# Mutating a minibinder against an LprI-like domain protein

The target was a lysozyme inhibitor LprI-like N-terminal domain-containing protein from Alphaproteobacteria, and the sequence used may be one domain of it. The starting design was a 75-residue minibinder. All structures and binding outcomes here were predicted in silico, and none was measured.

Target: MKELVILSAMLMAAFPATAQDDPEVDCENPVTQMEMTYCAEQDFAEADEQLNAQYKVTRQAMKDWDGDAMDGLGSAADALLASQRAWLAFRDAQCAFYGYQARGGTVEPMLIYGCQAELTRQRTQQLKEQTDLMGGN

Starting design: EPPRTPKEYFQQVFEGALAQSDDPEIRALAEEGLRIAAPVDGDIDFDDLDGQRALYKLQRIRFKIARVARELAAA

This is the structural model for those sequences.
Amino acid sequence: MKELVILSAMLMAAFPATAQDDPEVDCENPVTQMEMTYCAEQDFAEADEQLNAQYKVTRQAMKDWDGDAMDGLGSAADALLASQRAWLAFRDAQCAFYGYQARGGTVEPMLIYGCQAELTRQRTQQLKEQTDLMGGN
Amino acid sequence: EPPRTPKEYFQQVFEGALAQSDDPEIRALAEEGLRIAAPVDGDIDFDDLDGQRALYKLQRIRFKIARVARELAAA
Repeated sequence: MKELVILSAMLMAAFPATAQDDPEVDCENPVTQMEMTYCAEQDFAEADEQLNAQYKVTRQAMKDWDGDAMDGLGSAADALLASQRAWLAFRDAQCAFYGYQARGGTVEPMLIYGCQAELTRQRTQQLKEQTDLMGGN
Repeated sequence: EPPRTPKEYFQQVFEGALAQSDDPEIRALAEEGLRIAAPVDGDIDFDDLDGQRALYKLQRIRFKIARVARELAAA
């Protein structure tokens, strides 16, 4: 799943690595814009983790669908990879566009993360459905 | 008919959810969304903390409704 783990060029500053579970933030009722953005970012991170897990399952299912046979028409695993790369580019561009309603304001990142989380959950469901359609269970 | 303001947008989403679903969780979420939207003046003020908090809650509720609806459809 290396290609879908955003090579988060975020050098994880391991220290403090750190406020991953800040128990003082109540994401049901955050108080500050910084807390609201943090909670939206965490929601996107959770959605992204679920997509990566589903993509691994889907990729294996497409490899199994392809098997050993090559009929000169390409492979489902390659089509999946191409589809995922195009979808990732779409998600980020669409959510940047969505954030323009608050361009330059303090809510912009919160809106972008929320959009990314939702589109990512939709994609996870699409991959699950395709896996069920084509994959052995 | 398209909404003119963010408040109208969220109201239409939640009223639509109530019109389309008998699921108790979706209905509870939509009713909570309407309660949060009701006191908001016209446009949600993106520079005001109370407006920002309303936007946060409304967006989160909208996406949670969508998630529950997808889970029900997949069952």

The binder lay against the target mainly through helix 3, with Phe46 reaching in from the preceding loop. Its Gln52, Leu55 and Tyr56 covered a largely nonpolar patch made of target Pro30, Met36, Cys39, Val107, Met110 and Leu111. Binder Arg53, Lys57 and Arg60 made polar contacts with the target loop around Asn29. Farther along, binder Gln59 and Arg62 hydrogen-bonded to target Tyr98, while binder Phe63 and Arg70 met the target helix carrying Glu118.

## Variant 1: F46Y

My guess from the model was that F46Y strengthened binding. The binder's loop phenylalanine had rested against target Gln101, Ala102 and Val107. Tyrosine kept those contacts and added a hydrogen bond to Gln101, and binder Gln59 gained contact with target Leu111. The hydroxyl probably supplied a polar partner without costing any ring packing. This became the running best.

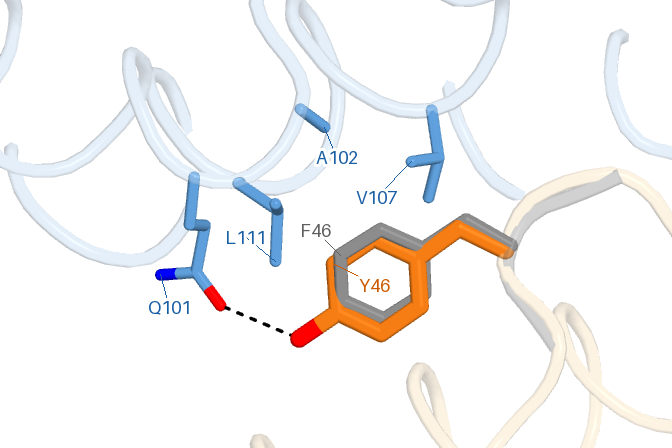
F46Y, with the old side chain in gray, the new one in orange, and target Gln101, Ala102, Val107 and Leu111 in blue. Only one of the repeated predictions is pictured each time, with dashes for its possible hydrogen bonds; the text follows the consensus of the predictions, so the two can differ.

## Variant 2: L55P

With L55P in place, the binder was predicted to fall far short of the running best. Binder Leu55 had sat against target Met110 and Leu111, and the proline variant could not be placed reliably on the target. Proline lacks the backbone NH that a helix needs, so it may have distorted helix 3 as well as removing nonpolar contact. Leu55 stayed.

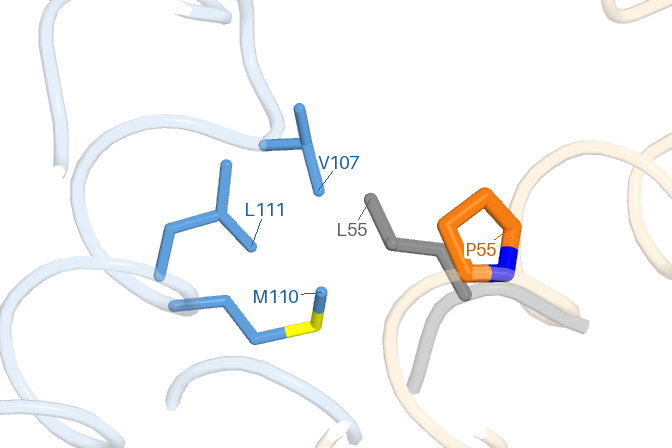
L55P laid onto the earlier design's pose, beside target Val107, Met110 and Leu111.

## Variant 3: R53M

Modeling suggested that, upon R53M, the binder lost much of its affinity. Binder Arg53 had hydrogen-bonded to target Asn29 and the backbone of Pro30 while lying against Met36. Methionine kept only the Met36 contact, and binder Gln59 lost touch with target Leu111. This target loop apparently needed hydrogen-bond donors, which methionine's side chain cannot offer. The mutation was dropped.

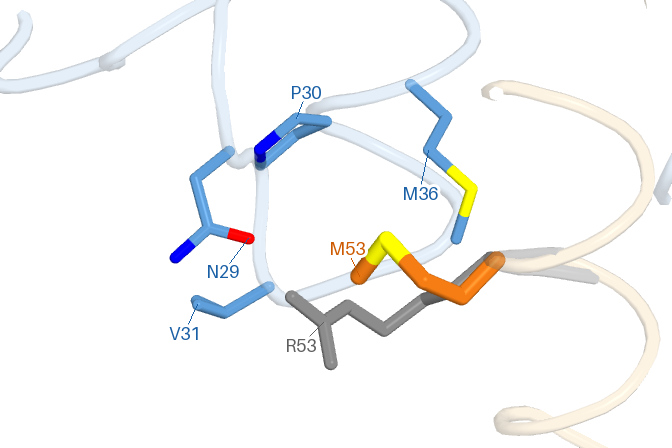
R53M with target Asn29, Pro30, Val31 and Met36.

## Variant 4: A74L

The predicted change in binding for A74L was a large decrease. Ala74, near the binder's C-terminus, had only grazed target Gln125, whereas leucine lay against both Gln125 and Glu129. A greasy side chain may have suited these polar neighbors poorly, though the contacts did not explain so large a loss. Ala74 was retained.

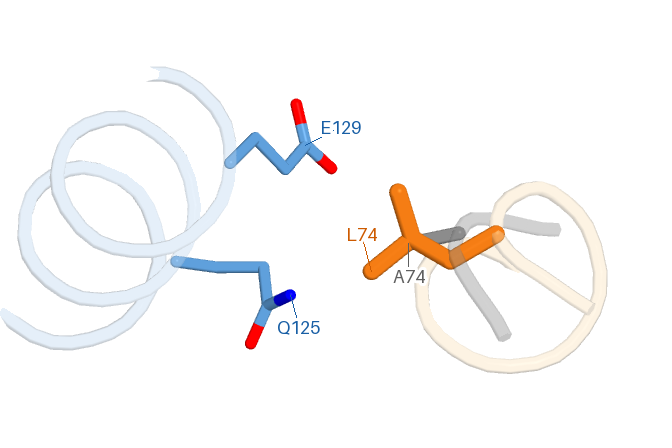
A74L beside target Gln125 and Glu129.

## Variant 5: Y46N

The computed outcome of Y46N for engagement of the target was a heavy loss. Binder Tyr46 had covered target Gln101, Ala102 and Val107 and hydrogen-bonded to Gln101. With asparagine, the model found no dependable arrangement of the complex. Asparagine can also form hydrogen bonds, so the missing ring surface and reach were the likelier problem. Tyr46 stayed.

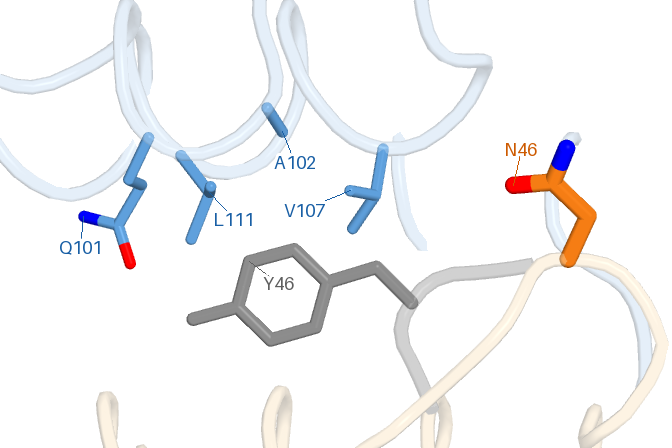
Y46N overlaid on the earlier design's pose, with target Gln101, Ala102, Val107 and Leu111.

## Variant 6: P39G

My reading of the prediction was that P39G strengthened binding. Position 39 lay in binder helix 2, where neither proline nor glycine made lasting contact with the target, so the contacts did not explain the gain. Removing a rigid proline may have let the binder's fold settle differently. The running best now carried F46Y and P39G.

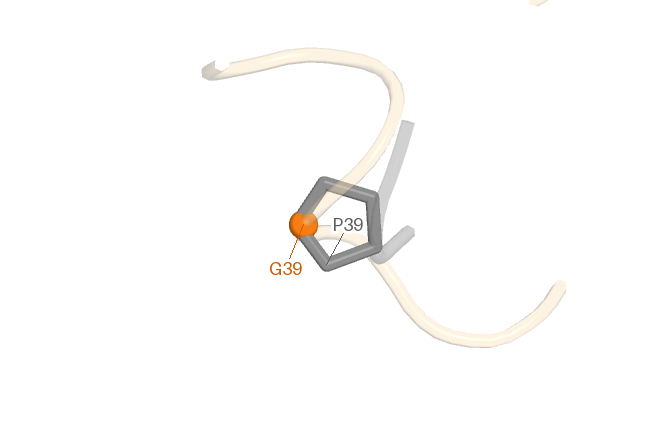
P39G in the binder, with no target residue near enough to draw.

## Variant 7: Y56V and R62M

With Y56V and R62M in place, the binder was expected to underperform the running best by a wide margin. Binder Tyr56 had nestled among target Pro30, Met36, Cys39 and Met110 and hydrogen-bonded to the Cys27 backbone, while binder Arg62 had bonded to target Tyr98. The variant gave no trustworthy pose. Neither new side chain could replace those hydrogen bonds, but the blame could not be divided between them. Both were discarded.

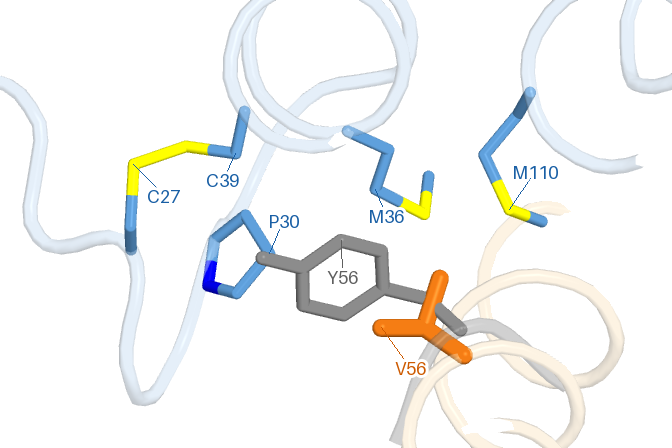
Y56V with target Cys27, Pro30, Met36, Cys39 and Met110.

## Variant 8: L55P

Modeling suggested that L55P, now on the design carrying P39G, again cost a great deal of affinity. Here binder Leu55 had touched target Val107 as well as Met110 and Leu111, and proline once more left the binder's placement uncertain. The change in helix 2 evidently did not make this substitution tolerable. The running best stood.

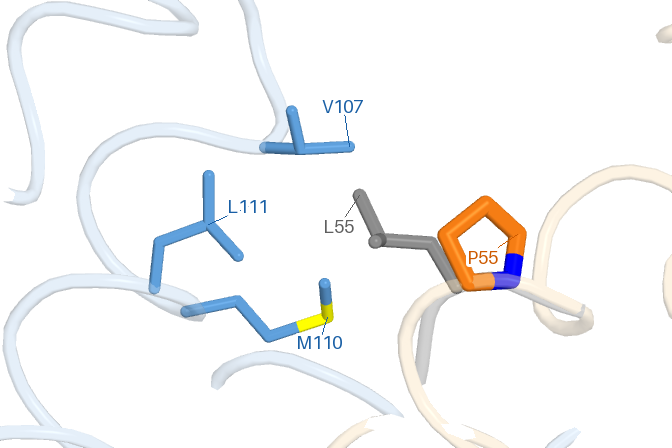
L55P superposed on the earlier design's pose, near target Val107, Met110 and Leu111.

## Variant 9: V68I

The predicted change in binding for V68I was essentially none. Although position 68 belonged to binder helix 3, neither valine nor isoleucine engaged the target consistently. Binder Arg67 stopped packing against target Arg121, with no apparent net effect. This conservative exchange of branched side chains was not carried forward.

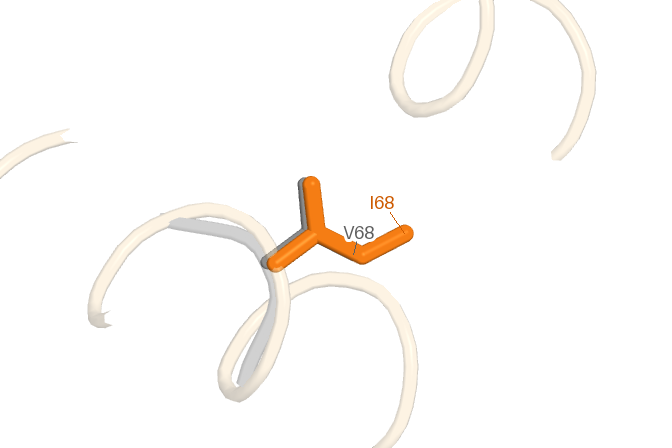
V68I in the binder, with no target residue within drawing range.

## Variant 10: Y56A

The modelled outcome of Y56A for target engagement was a large loss. Alanine removed both the ring that had fitted among target Pro30, Met36, Cys39 and Met110 and the hydroxyl able to reach the Cys27 backbone. No reliable complex emerged. This single mutation pointed to binder Tyr56 as an anchor, although it did not separate packing from hydrogen bonding. Tyr56 was kept.

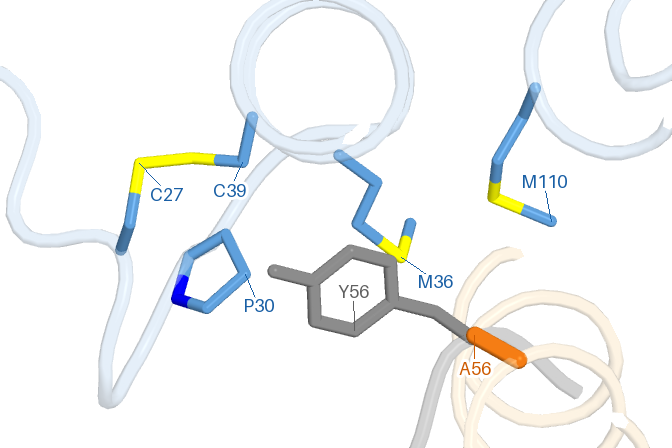
Y56A among target Cys27, Pro30, Met36, Cys39 and Met110.

## Variant 11: R62W and F63H

My guess from the modeling was that R62W and F63H together weakened binding. At binder position 62, the hydrogen bond to target Tyr98 gave way to tryptophan contact with target Met10. Binder His63 still met target Gly114 and Glu118 but lost the phenylalanine's contact with Cys115.

The pose also shifted. Binder Gln52 moved from target Met36 to Gln33, and binder Lys57 and Gln59 lost their hydrogen bonds to target Asn29 and Tyr98, respectively. The cost seemed to be spread across the interface and could not be assigned to either mutation. The pair was dropped.

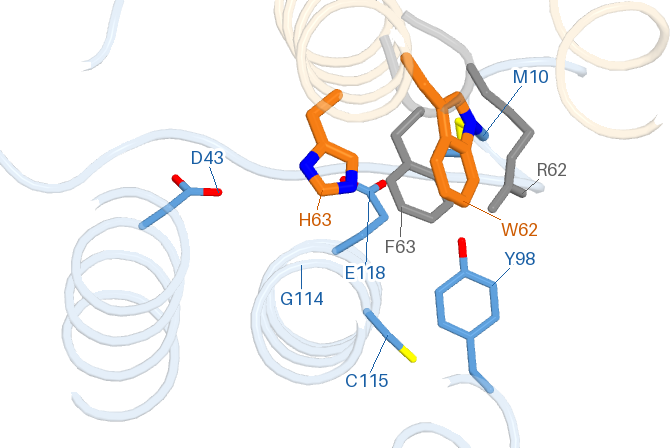
R62W and F63H with target Met10, Asp43, Tyr98, Gly114, Cys115 and Glu118.

## Variant 12: Y9F and R62W

With Y9F and R62W in place, the binder was predicted to outperform the running best. Position 9, in binder helix 1, had no persistent target contact before or after. Binder Trp62 this time lay against target Tyr98, replacing arginine's hydrogen bond with aromatic packing. That was a plausible source of the gain, but an effect of Phe9 on the fold could not be excluded. The contrast with variant 11 cast suspicion on F63H there. Both Y9F and R62W joined the running best.

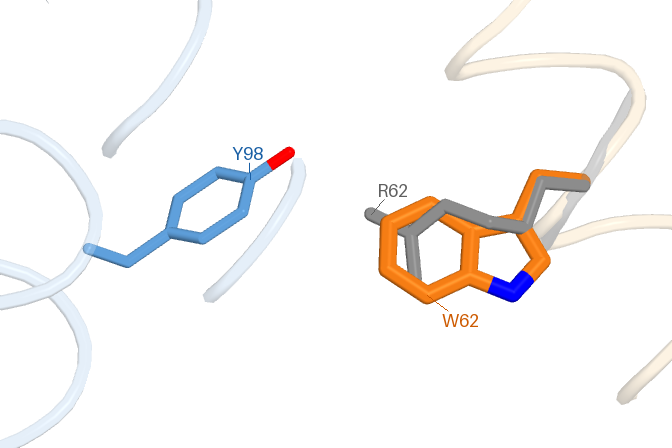
R62W beside target Tyr98.

## Variant 13: F63R

Modeling suggested that, upon F63R, the binder lost affinity. Arginine preserved contact with target Gly114 and Glu118 and formed a salt bridge with target Asp43, but it lost Cys115 and approached the like-charged target Arg121. New contacts from binder Gln52 to target Gln33 and binder Arg70 to target Gln125 did not compensate. Histidine had also lost Cys115, suggesting that this site preferred a nonpolar ring. Phe63 stayed.

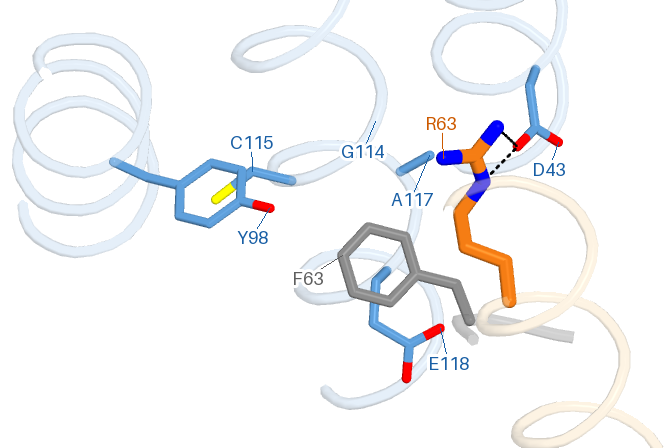
F63R with target Asp43, Tyr98, Gly114, Cys115, Ala117 and Glu118.

## Variant 14: L55F

The computed change in binding for L55F was a steep decrease. Binder Leu55 had touched target Met110 and Leu111, but phenylalanine reached only Leu111, and binder Gln59 lost its own contact with that residue. Hydrophobicity alone was apparently insufficient, as a broad, flat ring probably fitted less well than leucine's branched tip. The mutation was not kept.

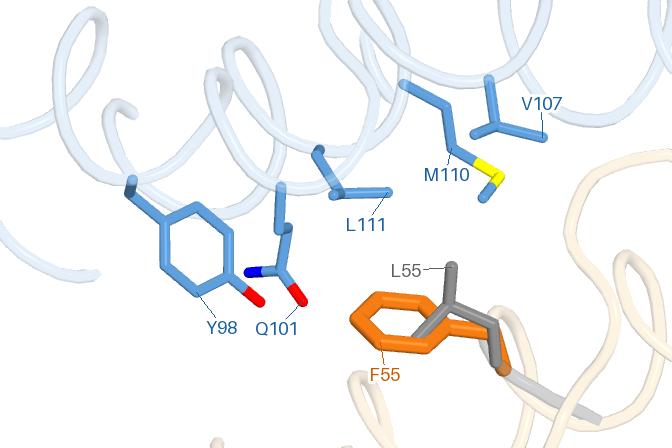
L55F with target Tyr98, Gln101, Val107, Met110 and Leu111.

## Variant 15: Q52M

The predicted outcome of Q52M for engagement of the target was a loss. Binder Gln52 had rested on target Met36 and Val107 and hydrogen-bonded to Thr106. Methionine extended the packing to target Gln33 and Met110 but gave up that bond. The polar link seemed to be worth more than the added surface, and Gln52 remained.

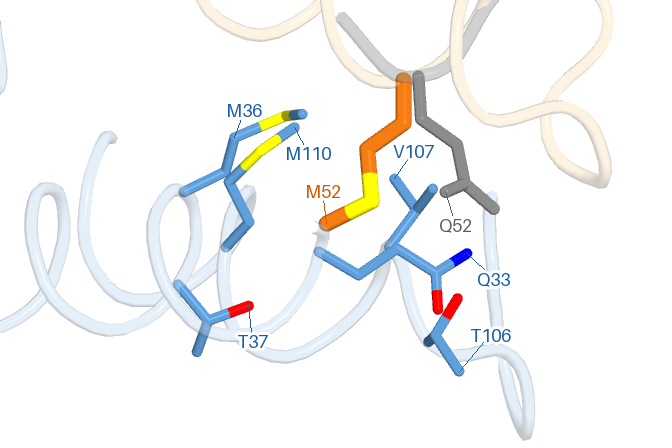
Q52M with target Gln33, Met36, Thr37, Thr106, Val107 and Met110.

## Variant 16: Y46H

My reading of the model was that Y46H weakened binding. Binder His46 still touched target Gln101, Ala102 and Val107, but its hydrogen bond went to the backbone of Gln101. The smaller, more polar ring probably covered this patch less well, consistent with the greater loss for asparagine, which has no ring. Tyr46 was retained.

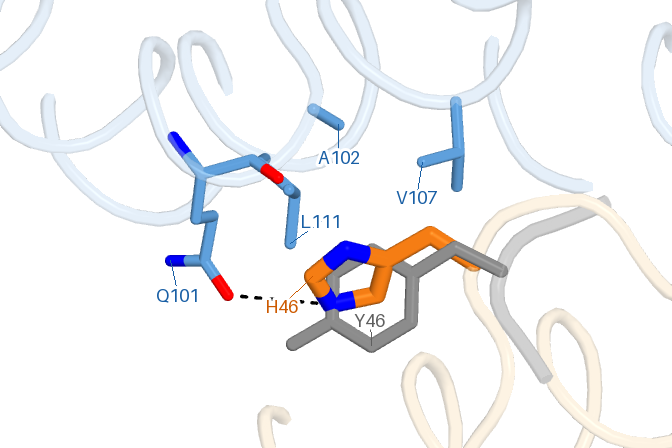
Y46H beside target Gln101, Ala102, Val107 and Leu111.

## The final design

The overall best was variant 12, carrying Y9F, P39G, F46Y and R62W. It was predicted to bind far better than the starting design, and its interface was modelled with confidence.

Final design: EPPRTPKEFFQQVFEGALAQSDDPEIRALAEEGLRIAAGVDGDIDYDDLDGQRALYKLQRIWFKIARVARELAAA

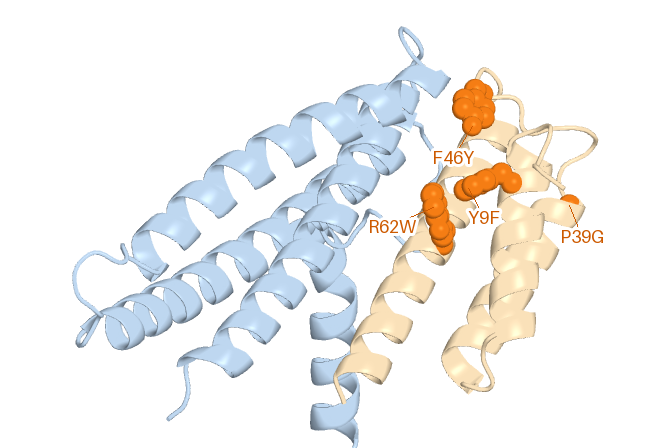
The whole final complex, with the target in pale blue, the binder in pale orange, and side chains that differ from the start as orange spheres.

## What this target wants from a binder

The predictions favored an unbroken helix 3 with closely fitting side chains. Binder position 55 called for leucine against target Met110 and Leu111, position 56 for tyrosine spanning target Met36 and the Cys27 backbone, and position 63 for phenylalanine over target Gly114 and Cys115. In the binder's loop, tyrosine did best at 46, combining ring packing with a hydrogen bond to target Gln101.

Around that core, the predictions favored hydrogen-bonding side chains: binder Gln52 for target Thr106, and binder Arg53 for target Asn29 and Pro30. Binder Trp62 against target Tyr98 was favored in combination with Phe9, and binder Gly39 helped without steady target contact.

The changes predicted to be worth avoiding in the binder were proline or phenylalanine at 55, smaller side chains at 46 or 56, methionine at 52 or 53, arginine at 63 and leucine at 74. Extra contacts were not enough when they cost an existing hydrogen bond or brought mismatched chemistry to the target surface.